# A nanobody against a DUF4258 domain-containing protein

The target is a DUF4258 domain-containing protein from Alphaproteobacteria: MAFSMTRHARERTTARNIPPMIVEMIVEYGDSRECGAGARSYVLTGNSMRAIRKVAGKEIAKVIEPYRTQKAYVIENAGRIITAAFAYTH

The starting nanobody, numbered sequentially rather than by an antibody scheme: QVQLQESGGGLVQAGGSLRLSCAASRSLSNIIVTNWYRQPPGMQRELVATITGDDITSYADSVKGRFTISRDRARNTVYLQMNSLKPEDTGVYYCNANEYSDRGRGFDDYWGQGTQVTVSS

Folding the sequences together gives this model.
């Protein structure tokens, strides 16, 4: 599934080194919650990684795992990615 | 374990200004969003303003151009500057923060106790 990105989200994803494919994986496999005004936030969890390993395989999971440990998140509203960034600041 | 404390509310005349503060008991280094909500008398709580962990802001239509959300990371504090206040802005204002968690549900959610804002005509 592909989400449309705002210009701002694309710029921040590039600046934060989060490839669009990783954003899609976070949205597809991540846990989510409502975070105001119809927006949803998405994060990878241990269950997310287990599902990725099962569906996409161990090698893909190894590529994704660093984004979980660095606490990458995505905020989406109405099919648009508002931002994708790392929560872990240092 | 995180405590959020709102301050800065009070009684102000229409057209006046207030600055609300939401101070966290520790640095929220895994912060995803911080929100200000308000609950007008006899009404449901409504979202007022949002700031993301990477400083993207958004506002309810009713406050755009009058309210500004901002963050001071050194003080672990998020602010809501409220200008050109109207009686309709009266209510209890709540701070809410959502942080990334590796455990279980992936999120930790924190709420303050609220601060009263009363705008007289």
């Amino acid at each position: 599934m592909a989400f449309s990105m705002t210009r701002h989200a694309r710029e921040r994803t590039t600046a934060r080194n989060i490839p669009p494919m990783i954003v899609e994986m976070i949205v597809e496999y991540g846990d989510s919650r409502e975070c105001g005004a119809g927006a949803r936030s998405y994060v990878l969890t241990g269950n997310s990684m287990r599902a990725i390993r099962k569906v996409a395989g161990k090698e893909i999971a190894k590529v994704i795992e660093p984004y979980r440990t660095q606490k990458a998140y995505v905020i989406e509203n109405a099919g648009r990615i508002i931002t994708a960034a790392f929560a872990y600041t240092h | 374990q995180v405590q959020l404390q709102e301050s800065g509310g009070g009684l102000v005349q229409a057209g006046g200004s207030l600055r609300l503060s939401c101070a966290a008991s520790r640095s929220l280094s895994n912060i995803i969003v911080t929100n200000w909500y308000r609950q007008p008398p006899g009404m449901q709580r409504e979202l007022v303003a949002t700031i993301t962990g990477d400083d993207i802001t958004s506002y309810a239509d009713s406050v755009k151009g009058r309210f500004t959300i901002s963050r001071d990371r050194a003080r672990n504090t998020v602010y809501l500057q409220m200008n050109s206040l109207k009686p309709e802005d009266t209510g209890v204002y709540y701070c809410n923060a959502n942080e990334y968690s590796d455990r279980g549900r992936g999120f930790d959610d924190y709420w303050g106790q609220g601060t009263q804002v009363t705008v007289s005509s």

All structures and changes in binding described here are computed predictions, and none has been measured.

## The CDR2 aspartate and polar positions in CDR1 and CDR3

The first design puts methionine in place of the binder's Asp54, and the predicted effect is negative. This CDR2 aspartate forms a salt bridge with the target's Arg12, hydrogen-bonds to Tyr73 and Thr83, and lies against Ala85. Methionine keeps only the Ala85 contact, probably because an uncharged, greasy side chain cannot satisfy the polar partners. The starting sequence remains the incumbent, the best design so far.

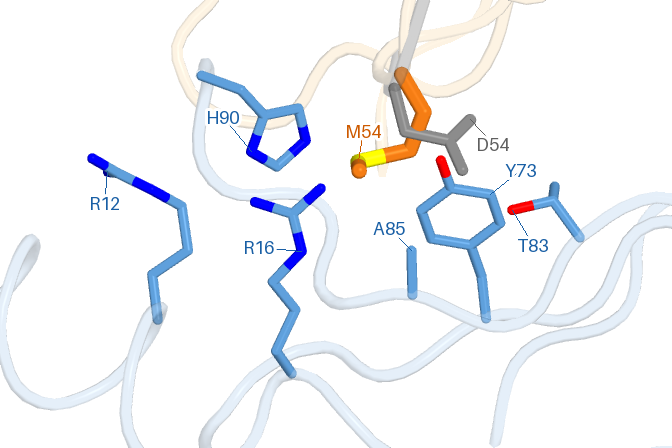
Methionine in place of Asp54 near the target's Arg12, Tyr73, Thr83 and Ala85, with the old side chain gray, the new one orange and target residues blue. Only one of the repeated predictions is pictured each time, with dashes for its possible hydrogen bonds; some don't hold up in repeat predictions, and the text doesn't count them.

Glycine in place of Asn35, in CDR1, is predicted to be harmless. The asparagine only grazes the target's Cys35 and glycine makes no lasting contact, so there seems to be little to lose. A tie leaves the incumbent standing.

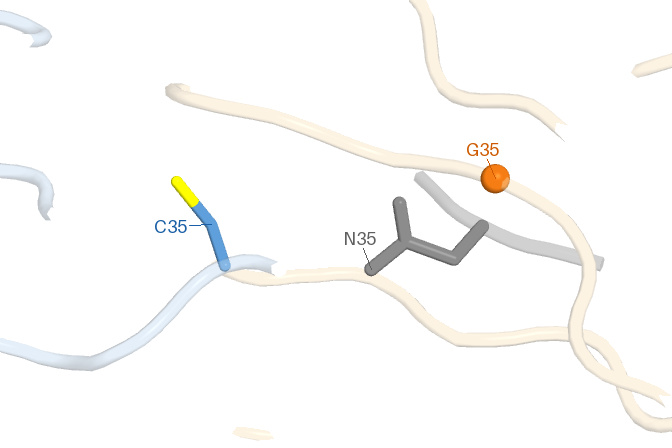
Glycine in place of Asn35, beside the target's Cys35.

With glutamate in place of Asp102, in CDR3, the predicted effect is neutral. Aspartate pairs with the target's Arg68 and Lys71, the longer glutamate with Lys71 alone. Elsewhere, the binder's Thr52 gains contact with Thr83 while its Val33 leaves Cys35. Either acid appears to suit this basic patch, and Asp102 stays.

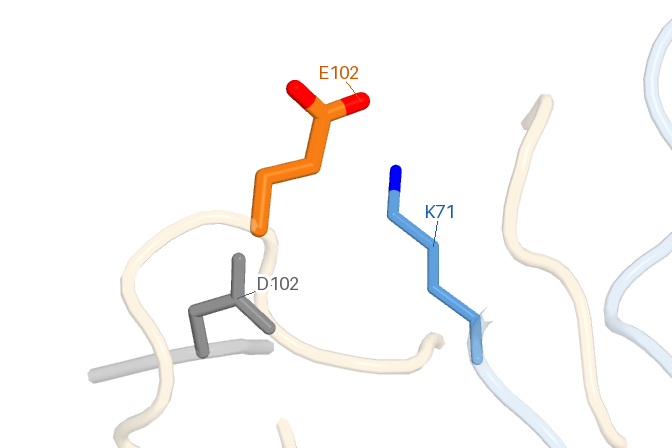
Glutamate in place of Asp102 near the target's Lys71, with the old binder laid onto the new pose.

Glycine in place of Asp54, together with valine in place of Ile56, is predicted to be very harmful. In the incumbent both CDR2 residues rest against the target's Arg12 and Thr83. After the edits, the nanobody cannot be placed reliably on the target. Losing the carboxylate is a plausible cause, though valine may share the blame. Neither edit is kept.

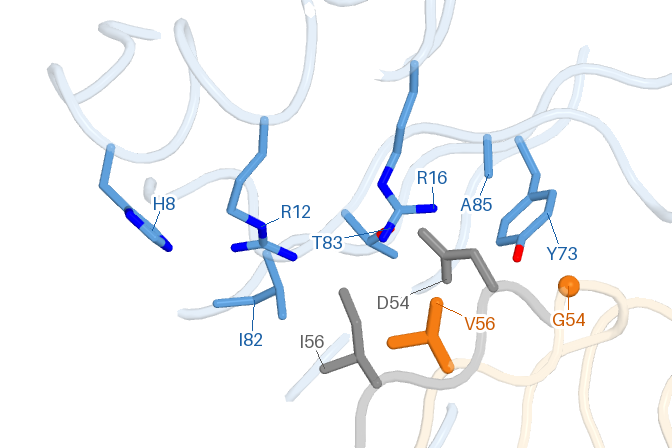
Glycine in place of Asp54 and valine in place of Ile56, with the target's Arg12, Tyr73 and Thr83.

## CDR1 and CDR3 against the target's strands

The next design has leucine in place of Asn98, in CDR3, and its predicted effect is positive. Both side chains lie against the target's Arg33, so the gain comes without a new partner. Arginine has a hydrocarbon stem beneath its charged tip, and leucine may cover it better while avoiding the cost of burying an amide. This design becomes the incumbent.

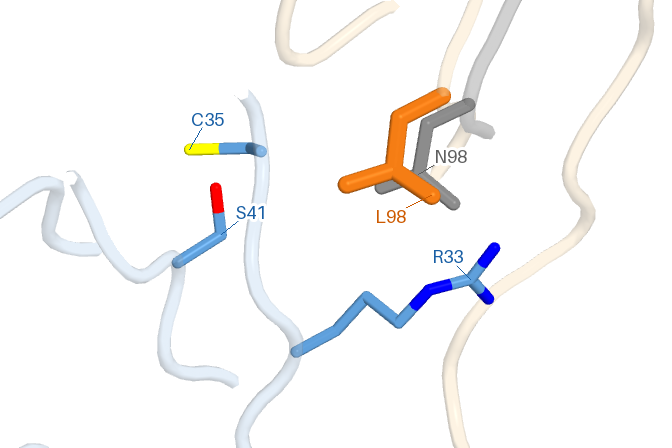
Leucine in place of Asn98, with the target's Arg33, Cys35 and Ser41.

Proline in place of Ile32, in CDR1, has a strongly negative predicted effect. Isoleucine nestles against the target's Tyr73 and Ile75, whereas the proline design yields no trustworthy complex. Proline has less reach and constrains the backbone, so it may spoil both the hydrophobic fit and the loop's shape. Ile32 is retained.

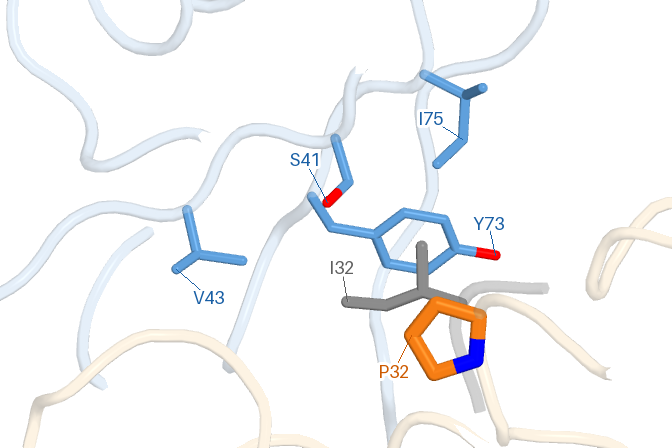
Proline in place of Ile32, near the target's Tyr73 and Ile75.

Alanine in place of Val33 and arginine in place of Phe107 are together predicted to be very harmful. In CDR1, alanine gives up valine's faint contact with the target's Cys35. In CDR3, phenylalanine spreads over two target stretches, Asp31 to Arg33 and Ser41 to Val43. Arginine bonds to Asp31 and still touches Arg33, but abandons the rest, while the binder's Ser29 gains a backbone hydrogen bond to Thr89. The new polar contacts apparently cannot repay the lost packing, and the pair is dropped.

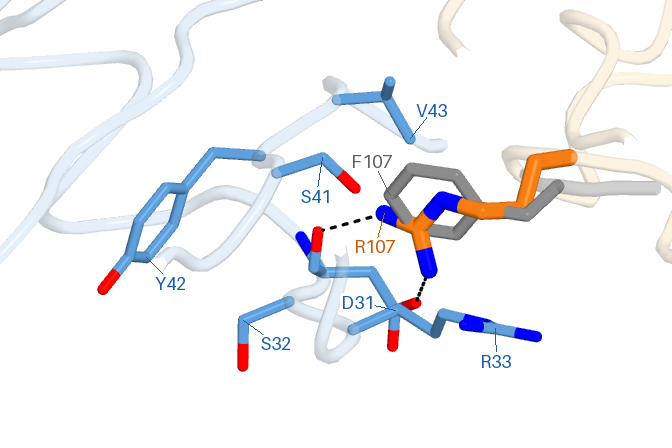
Arginine in place of Phe107, with the target's Asp31 to Arg33 and Ser41 to Val43.

For phenylalanine in place of Tyr100 with arginine in place of Gly104, both in CDR3, the predicted effect is negative. The ring still meets the target's Val43 and Lys71, but without a hydroxyl it cannot hydrogen-bond to the Leu44 backbone. Glycine only brushes the target's Asp31, and arginine finds no stable partner. The binder's Asp102 also loses its salt bridge to Lys71. Either edit could be responsible, and the incumbent is unchanged.

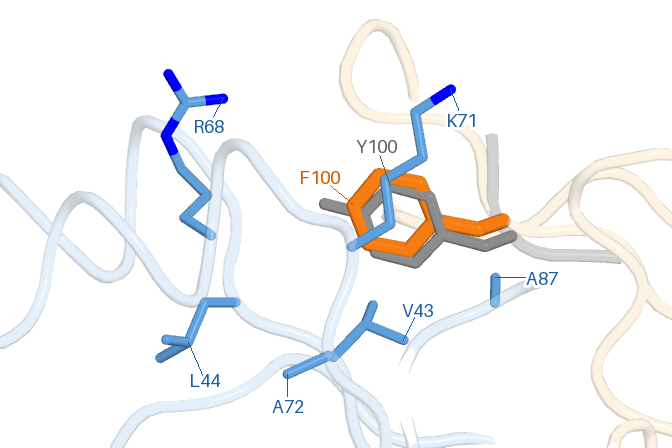
Phenylalanine in place of Tyr100, near the target's Val43, Leu44 and Lys71.

A design with leucine in place of Ile56 and tyrosine in place of Phe107 is predicted to be harmful. Leucine touches the target's Thr83, as isoleucine does. Tyrosine keeps most of phenylalanine's packing and adds hydrogen bonds to Ser41 and to the backbones of Asp31 and Tyr42. These contacts do not explain the decline, a reminder that extra hydrogen bonds need not improve a design. Both edits are set aside.

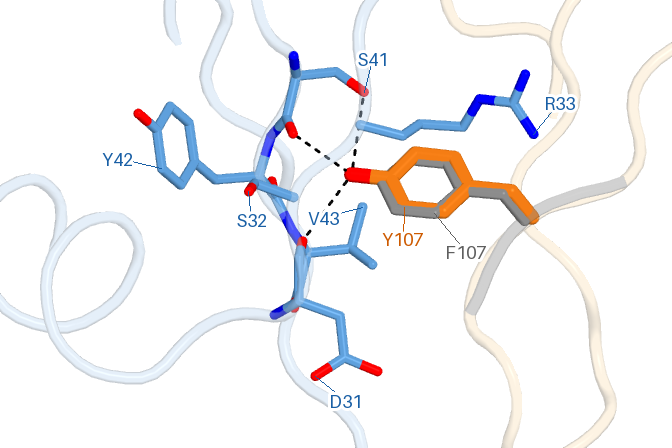
Tyrosine in place of Phe107, with the target's Asp31, Arg33, Ser41 and Tyr42.

Phenylalanine in place of Tyr100, now by itself, has a negative predicted effect. Packing against the target's Val43 and Lys71 survives, and the hydrogen bond to the Leu44 backbone disappears. This isolates the hydroxyl: it seems to be useful in this incumbent, and its removal could account for the earlier decline without Arg104. Tyrosine stays.

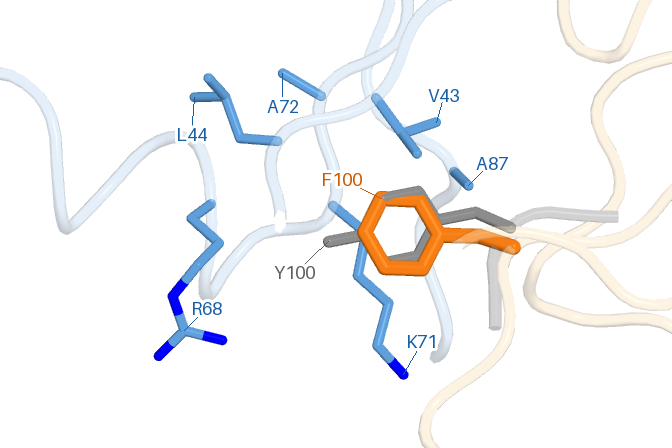
Phenylalanine alone in place of Tyr100, with the target's Val43, Leu44 and Lys71.

## Where CDR1 and CDR2 meet the target

Isoleucine in place of Val33, combined with isoleucine in place of Thr57, is predicted to be helpful. Where valine skims the target's Cys35, the slightly larger isoleucine settles against both Cys35 and Ile75. Position 57, in CDR2, has no persistent target contact before or after, and the binder's Ile56 slips off Thr83. Fuller hydrophobic packing at position 33 is the likelier explanation, though neither edit is tested alone. Both pass into the new incumbent.

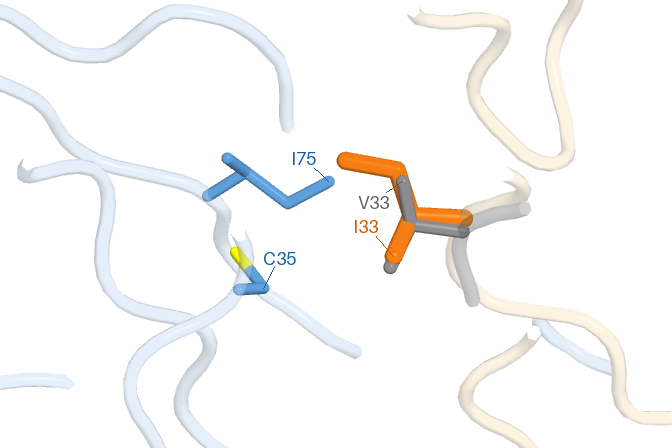
Isoleucine in place of Val33, with the target's Cys35 and Ile75.

When methionine in place of Asp54 is paired with isoleucine in place of Gly104, the predicted effect is strongly negative. In this incumbent, Asp54 hydrogen-bonds to the target's Tyr73 and Thr83, while Gly104 hardly reaches Thr45. The edited nanobody has no dependable binding position. Methionine is already unfavorable alone, and a branched residue in place of a flexible glycine may add strain in CDR3. The incumbent holds.

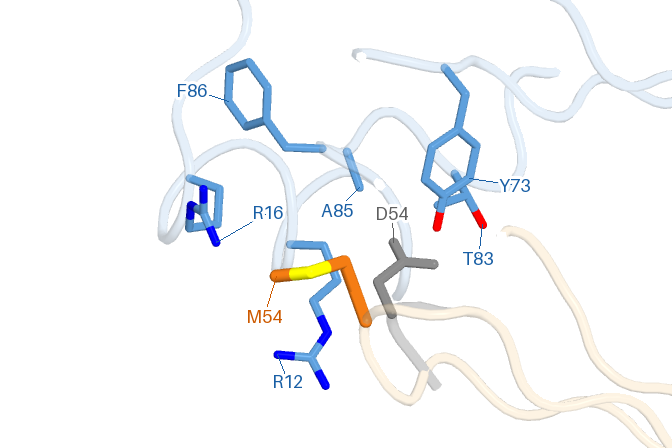
Methionine in place of Asp54, near the target's Arg12, Tyr73 and Thr83.

Threonine in place of Ile32 is predicted to be very harmful. The packing against the target's Tyr73 and Ile75 gives way to a complex too uncertain to interpret. Threonine branches like isoleucine but is shorter and polar. Taken with proline, it suggests that this position needs isoleucine's nonpolar bulk, so Ile32 stays.

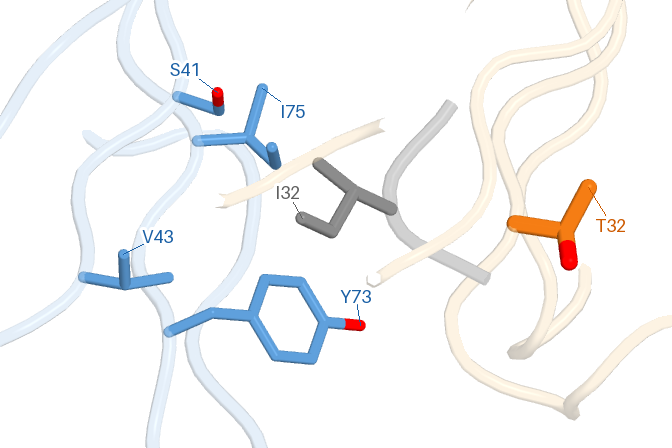
Threonine in place of Ile32, near the target's Tyr73 and Ile75.

## CDR3 and its neighbors

With phenylalanine in place of Leu98 and leucine in place of Phe107, the predicted effect is neutral. Phe98 extends from the target's Arg33 to Cys35. Leu107 covers less than the ring did, keeping Arg33 and Val43 and adding a backbone hydrogen bond with Arg33. The binder's Tyr100 and Asp109 gain packing on Ala87 and Arg33 respectively, while its Ile32 leaves Ile75 and its framework Leu47 leaves Gly36. Gains and losses may cancel, and the incumbent is kept.

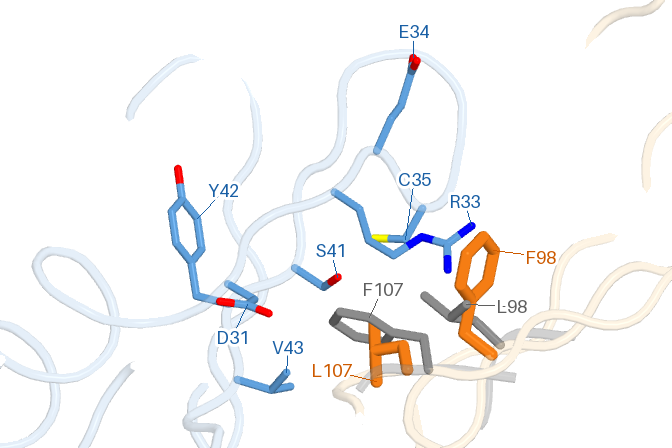
Leucine in place of Phe107 and phenylalanine in place of Leu98, with the target's Arg33, Cys35 and Val43.

Serine in place of Arg105, along with histidine in place of Phe107, has a positive predicted effect. Position 105 only brushes the target's Asp31 and Thr45 in either form. Histidine preserves ring packing on Ser32, Arg33, Ser41 and Val43, and hydrogen-bonds to both the side chain and the backbone of Ser41. The binder's Asn30 also gains a hydrogen bond to Lys71. A compact polar ring may fit here better than the longer tyrosine, but the serine could contribute too. The incumbent takes both edits.

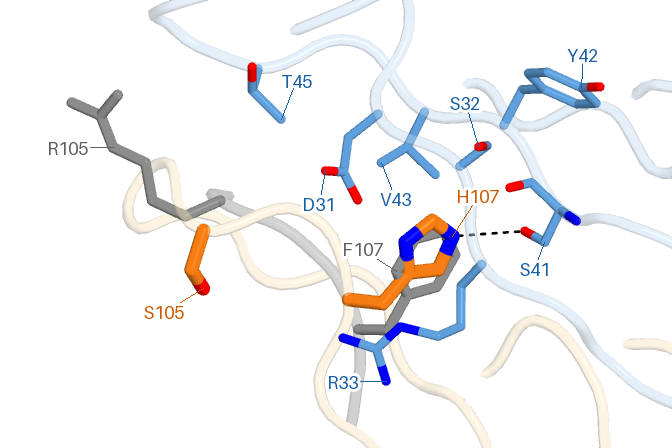
Histidine in place of Phe107 and serine in place of Arg105, with the target's Asp31, Arg33, Ser41, Val43 and Thr45.

The combination of tyrosine in place of Asp54 and valine in place of Leu98 is predicted to be very harmful. Aspartate's bonds to the target's Arg12, Tyr73 and Thr83 vanish, and tyrosine instead reaches Arg16, Ala85, Thr89 and the Phe86 backbone. Valine still touches Arg33, but the binder's Ile33 loses Ile75. The missing polar network is the likely main cause, in line with the other edits at position 54. Neither edit is carried forward.

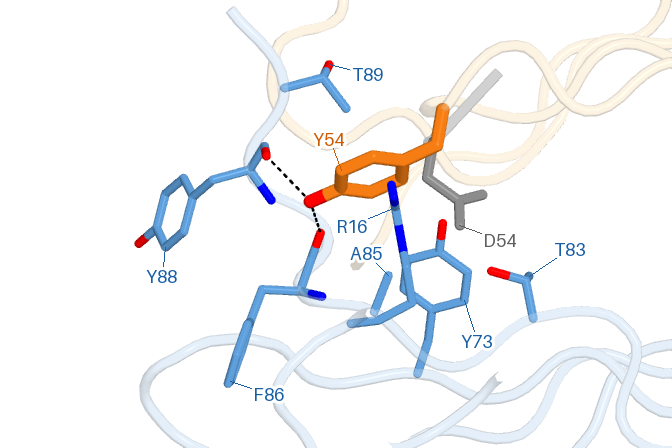
Tyrosine in place of Asp54, with the target's Arg16, Ala85, Phe86 and Thr89.

Alanine in place of Tyr100, with aspartate in place of Gly104, is predicted to be harmless. Alanine keeps the target's Lys71 but loses Val43, and Asp104 sits at the fringe of Asp31 and Thr45. The binder's Asn30 lets go of Lys71, and its His107 loses the bond to the Ser41 backbone. The contacts do not show why this costs so little. Tyr100 already lacks its Leu44 hydrogen bond in this incumbent and may matter less, or Asp104 may compensate. The incumbent remains.

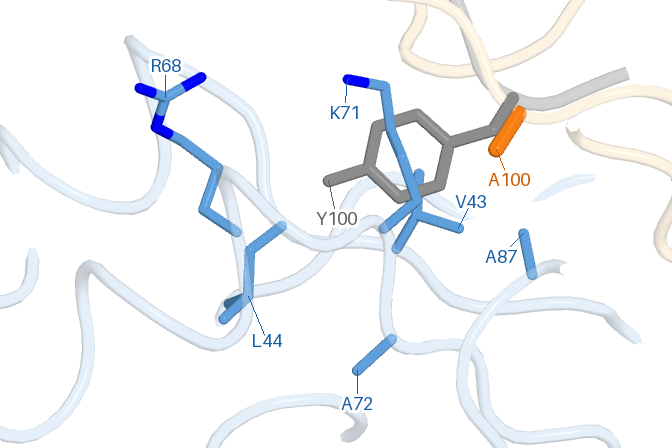
Alanine in place of Tyr100, near the target's Val43, Leu44 and Lys71.

For tryptophan in place of Tyr100 and asparagine in place of His107, the predicted effect is negative. Tryptophan adds the target's Ala87 to the Val43 and Lys71 contacts. Asparagine hydrogen-bonds to Ser41 and Arg33, but of histidine's packing it retains only Val43. The binder's Asp102 gains a salt bridge to Arg68, while its Asp109 loses one to Arg33. Reduced packing at position 107 may be the cause, though tryptophan cannot be cleared, and both edits are discarded.

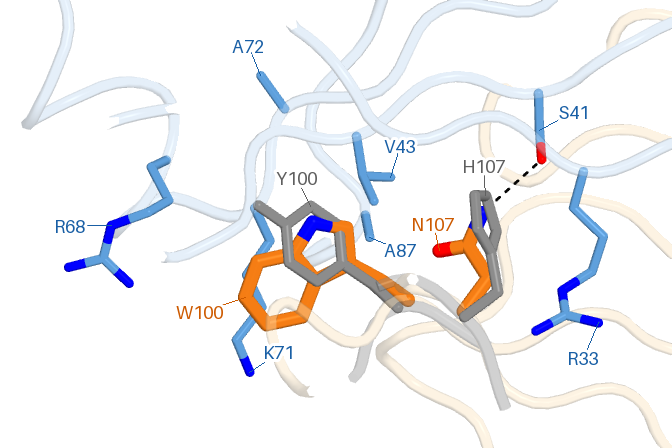
Asparagine in place of His107 and tryptophan in place of Tyr100, with the target's Arg33, Ser41, Val43, Lys71 and Ala87.

## The interface as a whole

The best design carries Ile33, Ile57, Leu98, Ser105 and His107. It is predicted to bind far better than the starting nanobody, with a confidently modelled interface.

Its sequence is: QVQLQESGGGLVQAGGSLRLSCAASRSLSNIIITNWYRQPPGMQRELVATITGDDIISYADSVKGRFTISRDRARNTVYLQMNSLKPEDTGVYYCNALEYSDRGSGHDDYWGQGTQVTVSS

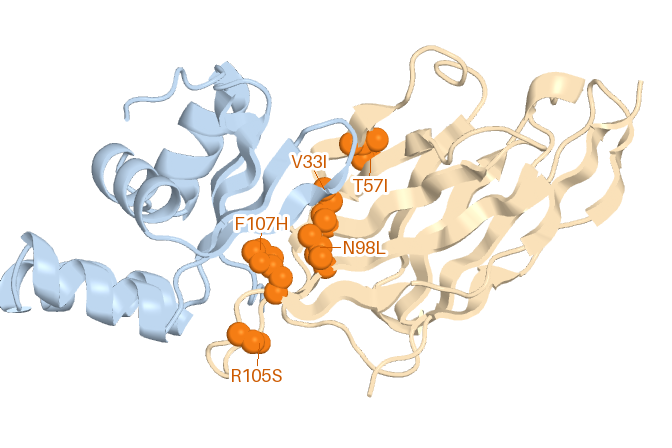
The whole final complex, with the target pale blue, the binder pale orange and side chains that differ from the start as orange spheres.

The predictions favor a binder that combines a polar anchor with close hydrophobic packing. The anchor is Asp54, a short acid that engages the target's Arg12, Tyr73 and Thr83. Every design that replaces it fares worse. Beside it, the target's Tyr73, Ile75 and Cys35 favor nonpolar bulk, supplied by the binder's Ile32 and Ile33. Proline and threonine are to be avoided at position 32.

In CDR3, the predictions favor leucine over asparagine at position 98, against the target's Arg33, which also pairs with the binder's Asp109. Position 107 does best with histidine, in company with Ser105, as a compact ring that packs across the strands and bonds to the target's Ser41. Designs with arginine, tyrosine or asparagine there lose ground, although each carries another edit. At position 100, tyrosine is preferred to phenylalanine, but the alanine design suggests that the ring is not always essential. Throughout, new contacts are no guarantee of better predicted binding, least of all when they come at the expense of the anchor or the packing around it.